# Mutating a nanobody against a Bacillales SCP2 domain protein

The starting design was a 121-residue nanobody (VHH) directed at an SCP2 domain-containing protein from Bacillales. All structures here were computed, and every effect on binding is a prediction rather than a measurement.

Target sequence: MGNPLNALSLDEIWAKIGQELEAKPEPIQDEHIRYEFIIDEKGEVTRWQLLLDKGRAEIFPGIAGEPACTLELSGKHFRKLLTGDLNSMAAFMTGKLKVFGNVGFALKLENLLKEYQFTG

Starting design: QVQLVESGGGLVQAGGSLRLSCAASGFSSSNAILAWYRQAPGKEREWVAAIFIATGTTRYADSVKGRFTISRDNAKNTVYLQMNSLKPEDTAVYYCNVLQKDSSGRVYEYWGQGTQVTVSA

This is the structural model for those sequences.
Amino acid sequence: MGNPLNALSLDEIWAKIGQELEAKPEPIQDEHIRYEFIIDEKGEVTRWQLLLDKGRAEIFPGIAGEPACTLELSGKHFRKLLTGDLNSMAAFMTGKLKVFGNVGFALKLENLLKEYQFTG
Amino acid sequence: QVQLVESGGGLVQAGGSLRLSCAASGFSSSNAILAWYRQAPGKEREWVAAIFIATGTTRYADSVKGRFTISRDNAKNTVYLQMNSLKPEDTAVYYCNVLQKDSSGRVYEYWGQGTQVTVSA
């Protein structure tokens, strides 16, 4: 059985992320950080930003502000990251996850994502 | 308790070399990335080099690739940064860093105090 997010487009996945973050603000109550994602979906590259600010989340297609870090990965690895099936440290060291800016923030992101169920 | 102590910083002329050391203790060895960061005055802290303890795999920021080498002494539990062909723009406080997963799979980050490197023209 493949990743459950494989049936969704990136737009649908980001809508799901927004819904889950809005429904459960507690894990992001202490966050003040902007993430950027560059996602290669079968050769089509898109850019997204996620702003977490004291229990609130905003999702931006494209560039909206200066990010603390940028994560560059395939659509396949992005889906695995969201479902807890990507080891971010190993992915960084093997090049499956490229990081610009603060590497620590990028690799700790999986801690936050484990608080959510984006599959369902 | 993870503890990181950097040493080896100093003043050097452009074109010169320095070797930084990070004495590391209290971390689990197999699921850790040891890294060097640097922060120049008025700038954000930036990643420089990393080594994955489990495999010995290394990675470098583009700005230092070919000039800097990260390595580890397994016997002394020490990580080094050999810095060659130094430039004034390498002037910064250099920090040792550990990213470590615990048994639950959570990622934790630890920092040293930093060591100053100054490269004069």
């Amino acid at each position: 059985m493949g990743n459950p997010l494989n049936a969704l487009s990136l737009d649908e996945i980001w809508a799901k992320i927004g819904q889950e973050l809005e429904a459960k603000p507690e894990p992001i109550q202490d966050e003040h950080i902007r993430y950027e994602f560059i996602i290669d979906e079968k050769g089509e590259v898109t850019r997204w930003q996620l702003l977490l600010d004291k229990g609130r989340a905003e999702i931006f297609p494209g560039i909206a502000g200066e990010p603390a870090c940028t994560l560059e990965l395939s659509g396949k690895h992005f889906r695995k990251l969201l479902t807890g099936d990507l080891n971010s440290m190993a992915a960084f060291m093997t090049g499956k996850l490229k990081v610009f800016g603060n590497v620590g923030f990028a690799l700790k992101l999986e801690n936050l994502l484990k608080e959510y169920q984006f599959t369902g | 308790q993870v503890q990181l102590v950097e040493s080896g910083g100093g003043l050097v002329q452009a074109g010169g070399s320095l070797r930084l050391s990070c004495a590391a203790s209290g971390f689990s060895s197999s699921n850790a990335i040891l890294a060097w960061y640097r922060q120049a005055p008025g700038k954000e802290r930036e990643w420089v080099a990393a080594i994955f303890i489990a495999t010995g795999t290394t990675r470098y920021a583009d700005s230092v690739k070919g000039r800097f080498t990260i390595s580890r002494d397994n016997a002394k539990n020490t990580v080094y940064l050999q810095m060659n062909s130094l430039k004034p723009e390498d002037t910064a406080v250099y920090y040792c860093n550990v990213l470590q997963k615990d048994s639950s799979g959570r990622v934790y980050e630890y920092w040293g105090q930093g060591t100053q490197v100054t490269v004069s023209a």

Residues are numbered sequentially along each chain, not by an antibody scheme.

The nanobody sat against a largely helical surface. Its Ile33 in CDR1 lay on target Met89 and Met93, while Phe52, Thr57 and Arg59 of CDR2 gathered around that same Met93. In the framework, Trp47 rested on target Phe92 and Val103, and Tyr37 hydrogen-bonded to the backbone of target Gly104.

CDR3 covered a more charged region. Its Leu99 touched target Gly104 and Leu107, and its Val107 met target Met89, Lys108 and Glu110. Binder Lys101, Arg106 and Glu109 formed salt bridges with target Glu110, Glu115 and Lys108, respectively. This was the first working design, the best so far against which a new variant was compared. All mutations were in the binder.

## 1. p.Val107His

In the prediction, p.Val107His seemed to diminish affinity sharply. The CDR3 valine had nestled among target Met89, Lys108 and Glu110, with its backbone hydrogen-bonded to target Asn111. The histidine variant could not be placed reliably on the target. A larger, polar ring probably fitted poorly in a space that suited a compact aliphatic group, and the mutation was dropped.

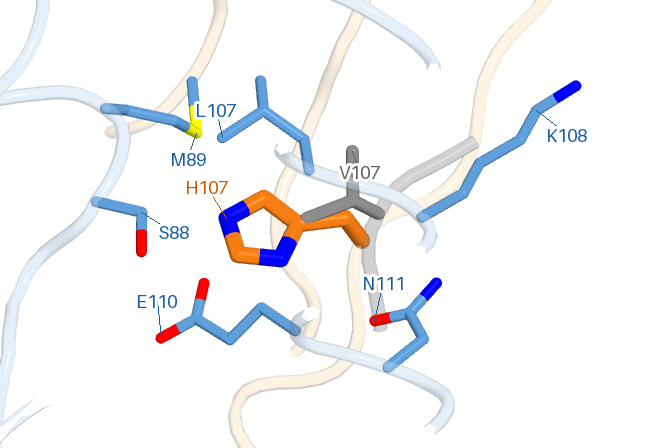
The p.Val107His site near target Met89, Lys108, Glu110 and Asn111, with the old side chain in gray, the new one in orange and target residues in blue. Only one of the repeated predictions is pictured each time, with dashes for its possible hydrogen bonds; only those that persist from model to model count as bonds in the text.

## 2. p.Ile51Asn and p.Arg59His

The variant carrying p.Ile51Asn and p.Arg59His was predicted to be a much weaker binder than the working design. In CDR2, Ile51 had only grazed target Met93, whereas Arg59 had lain against it. No dependable binding mode emerged afterward. Histidine may have lacked arginine's reach, or asparagine may have unsettled the nanobody's own packing. Neither was kept.

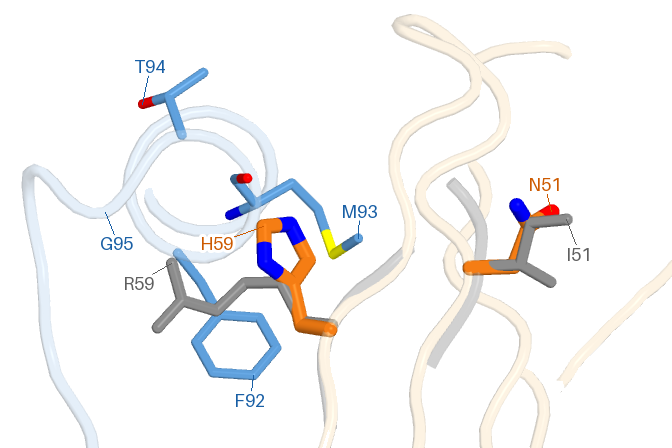
The p.Arg59His and p.Ile51Asn variant overlaid on the earlier pose, beside target Phe92, Met93, Thr94 and Gly95.

## 3. p.Ile33Met and p.Arg59Tyr

With p.Ile33Met and p.Arg59Tyr introduced, binding was expected to weaken. Binder residue 33 moved from target Met89 and Met93 to Val103 and Leu107, and binder residue 59 left target Met93 for Phe92 and Val103. The nanobody's Phe52 also lost target Met93, while its Tyr37 and Trp47 shifted toward target Asn102. The binder appeared to have slid off the methionines, and the working design was retained.

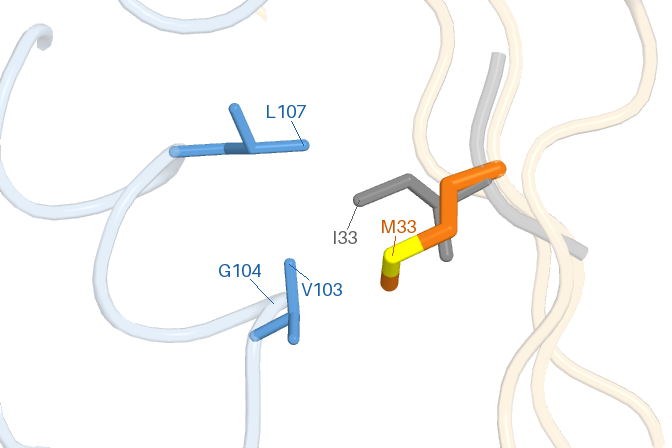
The p.Ile33Met site with target Val103, Gly104 and Leu107, the old binder overlaid on the new pose.

## 4. p.Phe52Leu

The p.Phe52Leu mutation seemed to leave predicted affinity intact. Leucine in CDR2 leaned on target Met93 as phenylalanine had, although binder Val107 lost touch with target Glu110. An aliphatic side chain apparently served this methionine about as well as an aromatic ring. Without a gain, the working design stayed as it was.

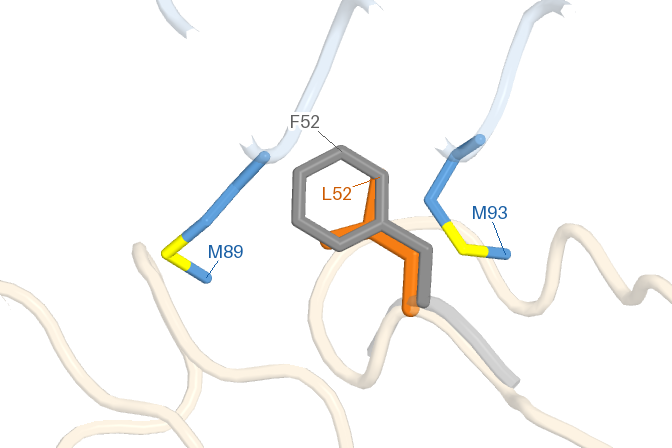
The p.Phe52Leu site beside target Met89 and Met93.

## 5. p.Leu99Asp and p.Arg106Leu

The p.Leu99Asp and p.Arg106Leu variant was computed to bind far more weakly than the working design. In CDR3, Leu99 had covered target Gly104 and Leu107, and Arg106 had touched target Asn111 and paired with Glu115. The variant's position on the target was uncertain. Burying a carboxylate against a nonpolar patch was a plausible cost, but the two mutations were not separated, and both were discarded.

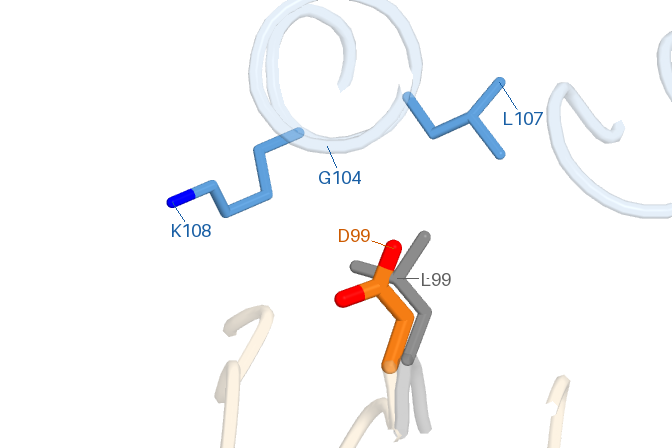
The p.Leu99Asp site overlaid on the earlier pose, with target Gly104, Leu107 and Lys108.

## 6. p.Ser104Asp and p.Glu109Gln

Once p.Ser104Asp and p.Glu109Gln entered CDR3, modeled binding weakened greatly. Binder Ser104 had just brushed target Lys114, while binder Glu109 had formed a salt bridge with target Lys108. No trustworthy arrangement of the new complex was found. Glutamine keeps glutamate's size but loses its charge, which could explain the decline, although the new aspartate might also have disturbed the loop. The pair was set aside.

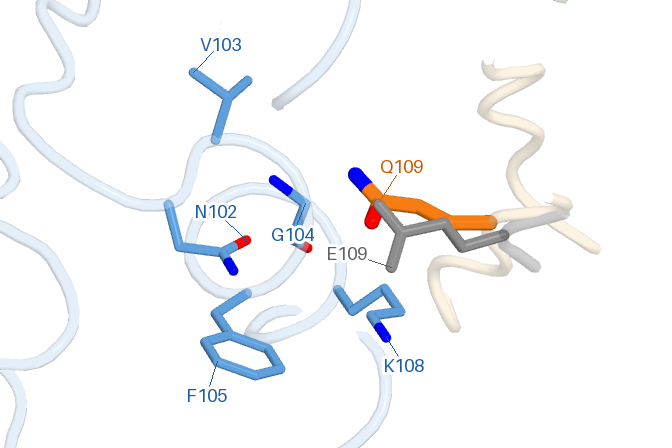
The p.Glu109Gln site superposed on the earlier pose, near target Asn102, Gly104, Phe105 and Lys108.

## 7. p.Arg59Met

On its own, p.Arg59Met appeared to cut predicted affinity steeply. The CDR2 arginine had rested on target Met93, and without it the nanobody had no well-defined placement. Methionine is also long and flexible, so the result suggested that arginine's charged, hydrogen-bonding tip mattered. Arg59 stayed in the working design.

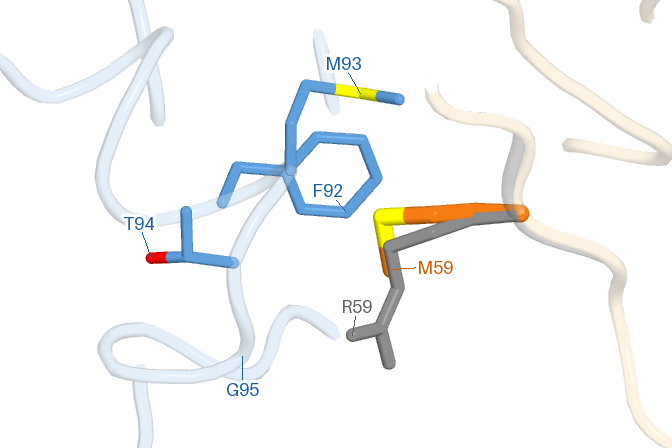
The p.Arg59Met variant laid over the earlier pose, with target Phe92, Met93, Thr94 and Gly95.

## 8. p.Arg59Tyr and p.Arg106His

The variant combining p.Arg59Tyr and p.Arg106His was a weaker predicted binder than the working design. It replaced the CDR2 arginine lying on target Met93 and the CDR3 arginine paired with target Glu115. Its own contacts could not be assigned with confidence. The loss agreed with a preference for arginine at binder position 59, but did not isolate it. Neither mutation was carried forward.

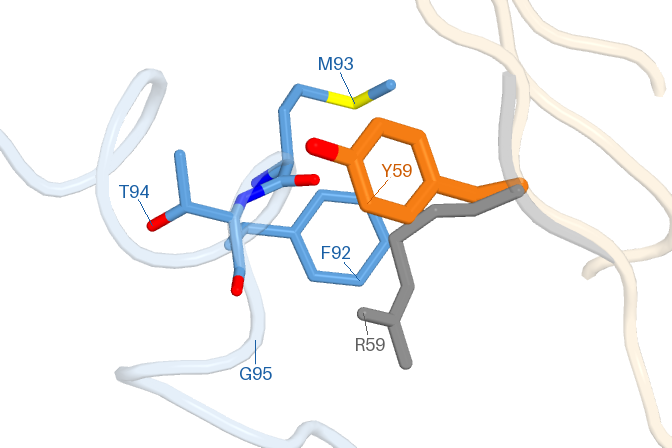
The p.Arg59Tyr site overlaid on the earlier pose, next to target Phe92, Met93, Thr94 and Gly95.

## 9. p.Lys101Asn

With p.Lys101Asn in the binder, binding was predicted to fall substantially. The CDR3 lysine had hydrogen-bonded to target Asn87 and formed a salt bridge with target Glu110. The variant settled into no convincing orientation. Asparagine, being short and neutral, could not supply the ion pair and probably could not span the gap. The lysine was retained.

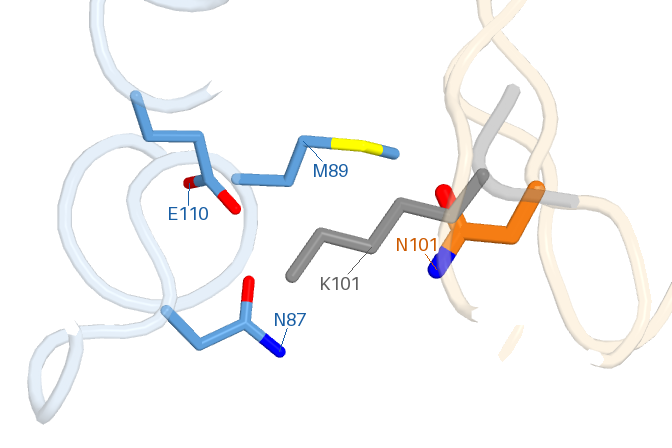
The p.Lys101Asn variant superposed on the earlier pose, with target Asn87, Met89 and Glu110.

## 10. p.Asn31Ile

The p.Asn31Ile mutation seemed to reduce computed affinity severely. Asn31 in CDR1 had made only glancing contact with target Met89, yet the variant could not be positioned reliably. The contacts did not explain so large an effect. The working design was unchanged.

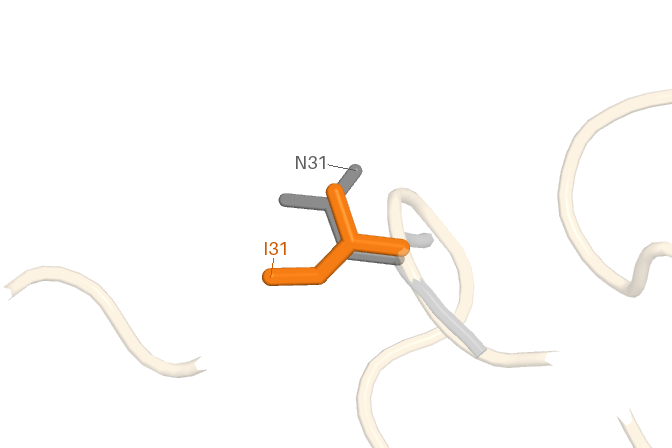
The p.Asn31Ile variant laid over the earlier pose, with no target residue near enough to draw.

## 11. p.Ala54Glu and p.Thr55Asp

The p.Ala54Glu and p.Thr55Asp variant was predicted to be a stronger binder than the working design. Neither CDR2 position touched the target consistently, before or after, so direct contacts offered no explanation. The added negative charges might have altered loop shape or longer-range electrostatics. Both mutations entered the working design, their separate contributions unknown.

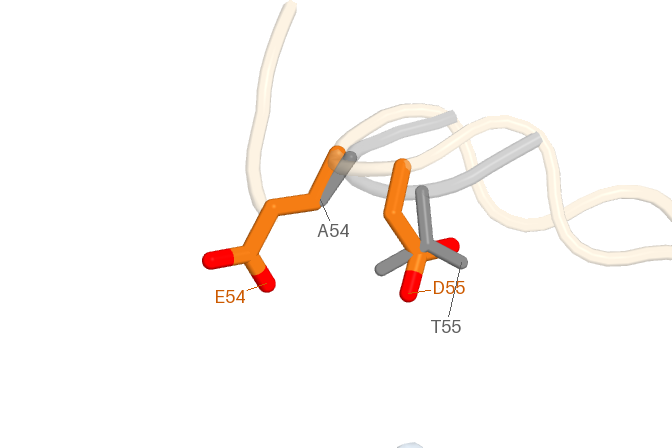
The p.Ala54Glu and p.Thr55Asp sites, with no target residue close enough to show.

## 12. p.Asn31Asp and p.Glu109Ser

When p.Asn31Asp and p.Glu109Ser were added, binding was expected to weaken markedly. In CDR1, Asp31 skimmed target Met89 as asparagine had, and also brushed Asn87. In CDR3, Ser109 scarcely reached target Lys108, and the salt bridge was gone. Binder Ala50 also lost target Met93, and binder Leu99 lost target Leu107. As in variant 6, removing the acid was a likely but unisolated cause. Both mutations were rejected.

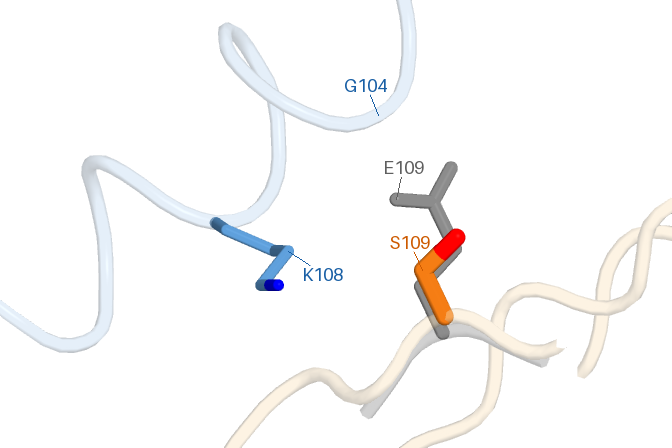
The p.Glu109Ser site beside target Gly104 and Lys108.

## 13. p.Ile51Phe and p.Arg59Leu

Together, p.Ile51Phe and p.Arg59Leu seemed to diminish modeled affinity. In the working design, Arg59 lay against target Phe92 and Met93 and hydrogen-bonded to the Phe92 backbone. The variant sat differently, with its Leu59 on target Val103 and Gly104, and its Phe51 lacking even isoleucine's faint contact with target Met93. Leucine's side chain cannot donate a hydrogen bond, which may have let CDR2 drift. The pair was not adopted.

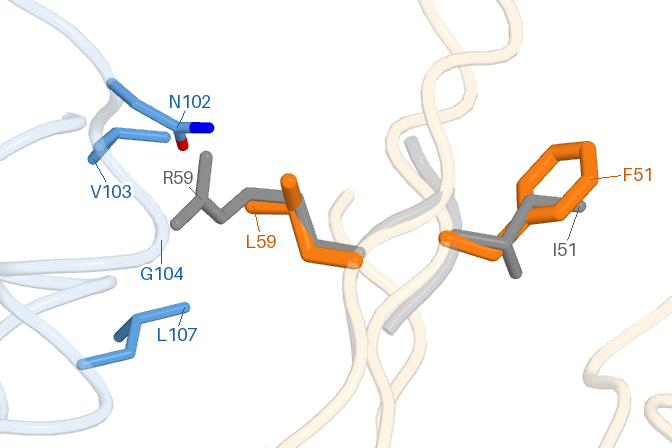
The p.Arg59Leu and p.Ile51Phe sites with target Asn102, Val103, Gly104 and Leu107, the old binder overlaid on the new pose.

## 14. p.Ile33Leu

The p.Ile33Leu variant was computed to bind more strongly than the working design. The CDR1 leucine kept target Met89 and Met93 and also reached Phe92. Elsewhere, binder Phe52 gained target Met89 as binder Val107 lost it, binder Leu99 traded target Gly104 for Lys108, and binder Lys101 lost its hydrogen bond to target Asn87. Moving the side chain's branch one carbon outward probably filled the hydrophobic patch better. Leu33 joined the working design.

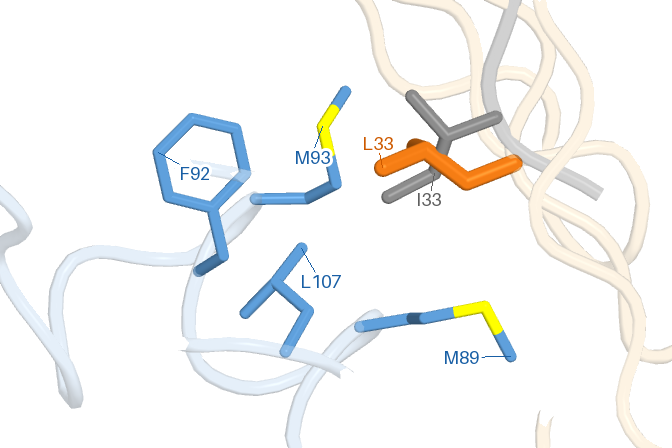
The p.Ile33Leu site among target Met89, Phe92, Met93 and Leu107.

## 15. p.Phe52Leu and p.Arg106Glu

With p.Phe52Leu and p.Arg106Glu introduced, binding was predicted to improve. Leu52 in CDR2 preserved the contacts with target Met89 and Met93. Glu106 in CDR3 gave up the salt bridge to target Glu115 and only grazed Asn111. Binder Tyr37, Trp47 and Arg59 gained hydrogen bonds to the backbones of target Val103, Val99 and Leu97, respectively, while binder Thr57, Arg59 and Leu99 each shed some packing.

The nanobody may have settled closer to the target's exposed backbone once the salt bridge was released. The neutral result of variant 4 pointed toward the glutamate as the cause, but that test had used an earlier background, so the credit remained uncertain. Both mutations were carried forward.

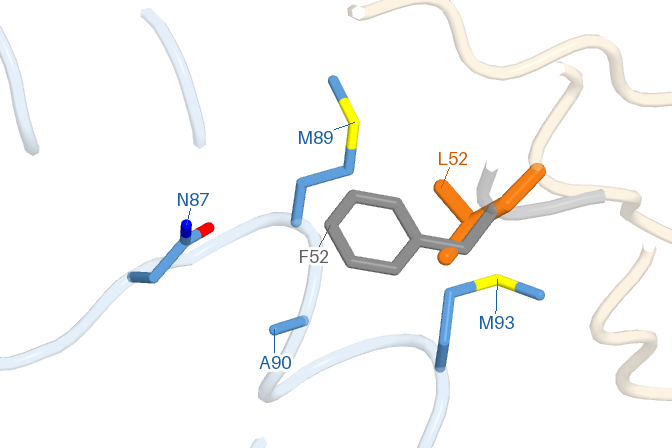
The p.Phe52Leu site with target Asn87, Met89, Ala90 and Met93.

## 16. p.Leu99Ile and p.Glu109Asp

The CDR3 mutations p.Leu99Ile and p.Glu109Asp appeared to lower predicted affinity. Binder Ile99 held target Val103 and Gly104 but lost Leu107, and binder Lys101 came away from target Met89. By this stage binder Glu109 hydrogen-bonded to target Asn102, and aspartate kept that bond. Isoleucine's branching near the backbone may have fitted the helix less well, though the shorter acid could also have contributed. Neither was kept.

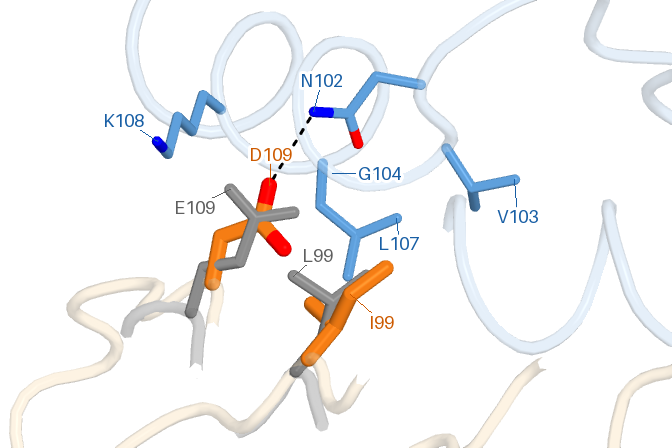
The p.Leu99Ile and p.Glu109Asp sites near target Asn102, Val103, Gly104, Leu107 and Lys108.

## 17. p.Leu33Val and p.Leu99Ile

The p.Leu33Val and p.Leu99Ile variant was a far weaker predicted binder than the working design. Val33 in CDR1 still touched target Met89 and Met93 but fell short of Phe92, and binder Arg59 lost its hydrogen bond to the backbone of target Leu97. This time Ile99 in CDR3 retained target Val103, Gly104 and Leu107. The contacts thus suggested that valine was too small, although it was never tested alone. The working design stood.

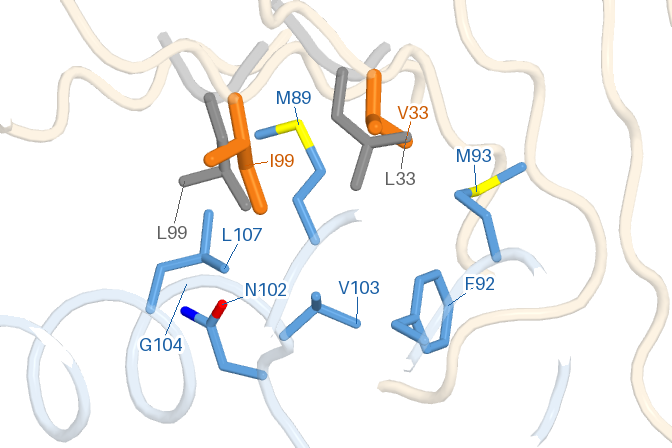
The p.Leu99Ile and p.Leu33Val sites with target Met89, Phe92, Met93, Val103, Gly104 and Leu107.

## The final design

The best design carried p.Ile33Leu, p.Phe52Leu, p.Ala54Glu, p.Thr55Asp and p.Arg106Glu. It was predicted to bind far better than the starting nanobody, and its interface was modeled with confidence.

Final sequence: QVQLVESGGGLVQAGGSLRLSCAASGFSSSNALLAWYRQAPGKEREWVAAILIEDGTTRYADSVKGRFTISRDNAKNTVYLQMNSLKPEDTAVYYCNVLQKDSSGEVYEYWGQGTQVTVSA

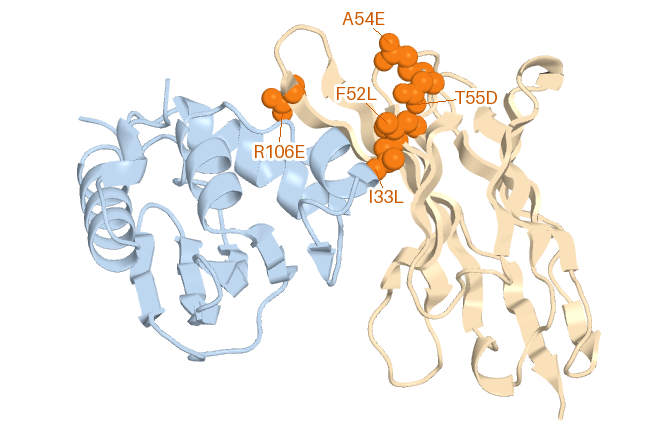
The whole final complex, with the target in pale blue, the binder in pale orange and the side chains that differ from the start as orange spheres.

## What this target wants from a binder

The predictions favored close hydrophobic cover of target Met89, Phe92 and Met93. Leucine did this best at binder position 33, supported by Ala50 and by leucine or phenylalanine at 52. On the neighboring patch of target Val103, Gly104 and Leu107, they favored leucine at binder position 99, with the binder's compact Val107 alongside.

Around this core, they favored polar groups with reach. Binder Arg59 bonded to the backbones of target Phe92 and Leu97, and framework Tyr37 and Trp47 also engaged target backbone. Binder Lys101 paired with target Glu110, and binder Glu109 bonded to target Asn102. An acidic pair at binder positions 54 and 55 helped without steady contact, while the starting salt bridge from position 106 was dispensable.

The clearest things to avoid in the binder were histidine at 107, methionine at 59, asparagine at 101 and isoleucine at 31, each predicted to be very costly alone. Paired mutations argued less directly against methionine or valine at 33, aspartate or isoleucine at 99, and replacing Glu109. Every variant that gave up Arg59 was predicted to bind more weakly.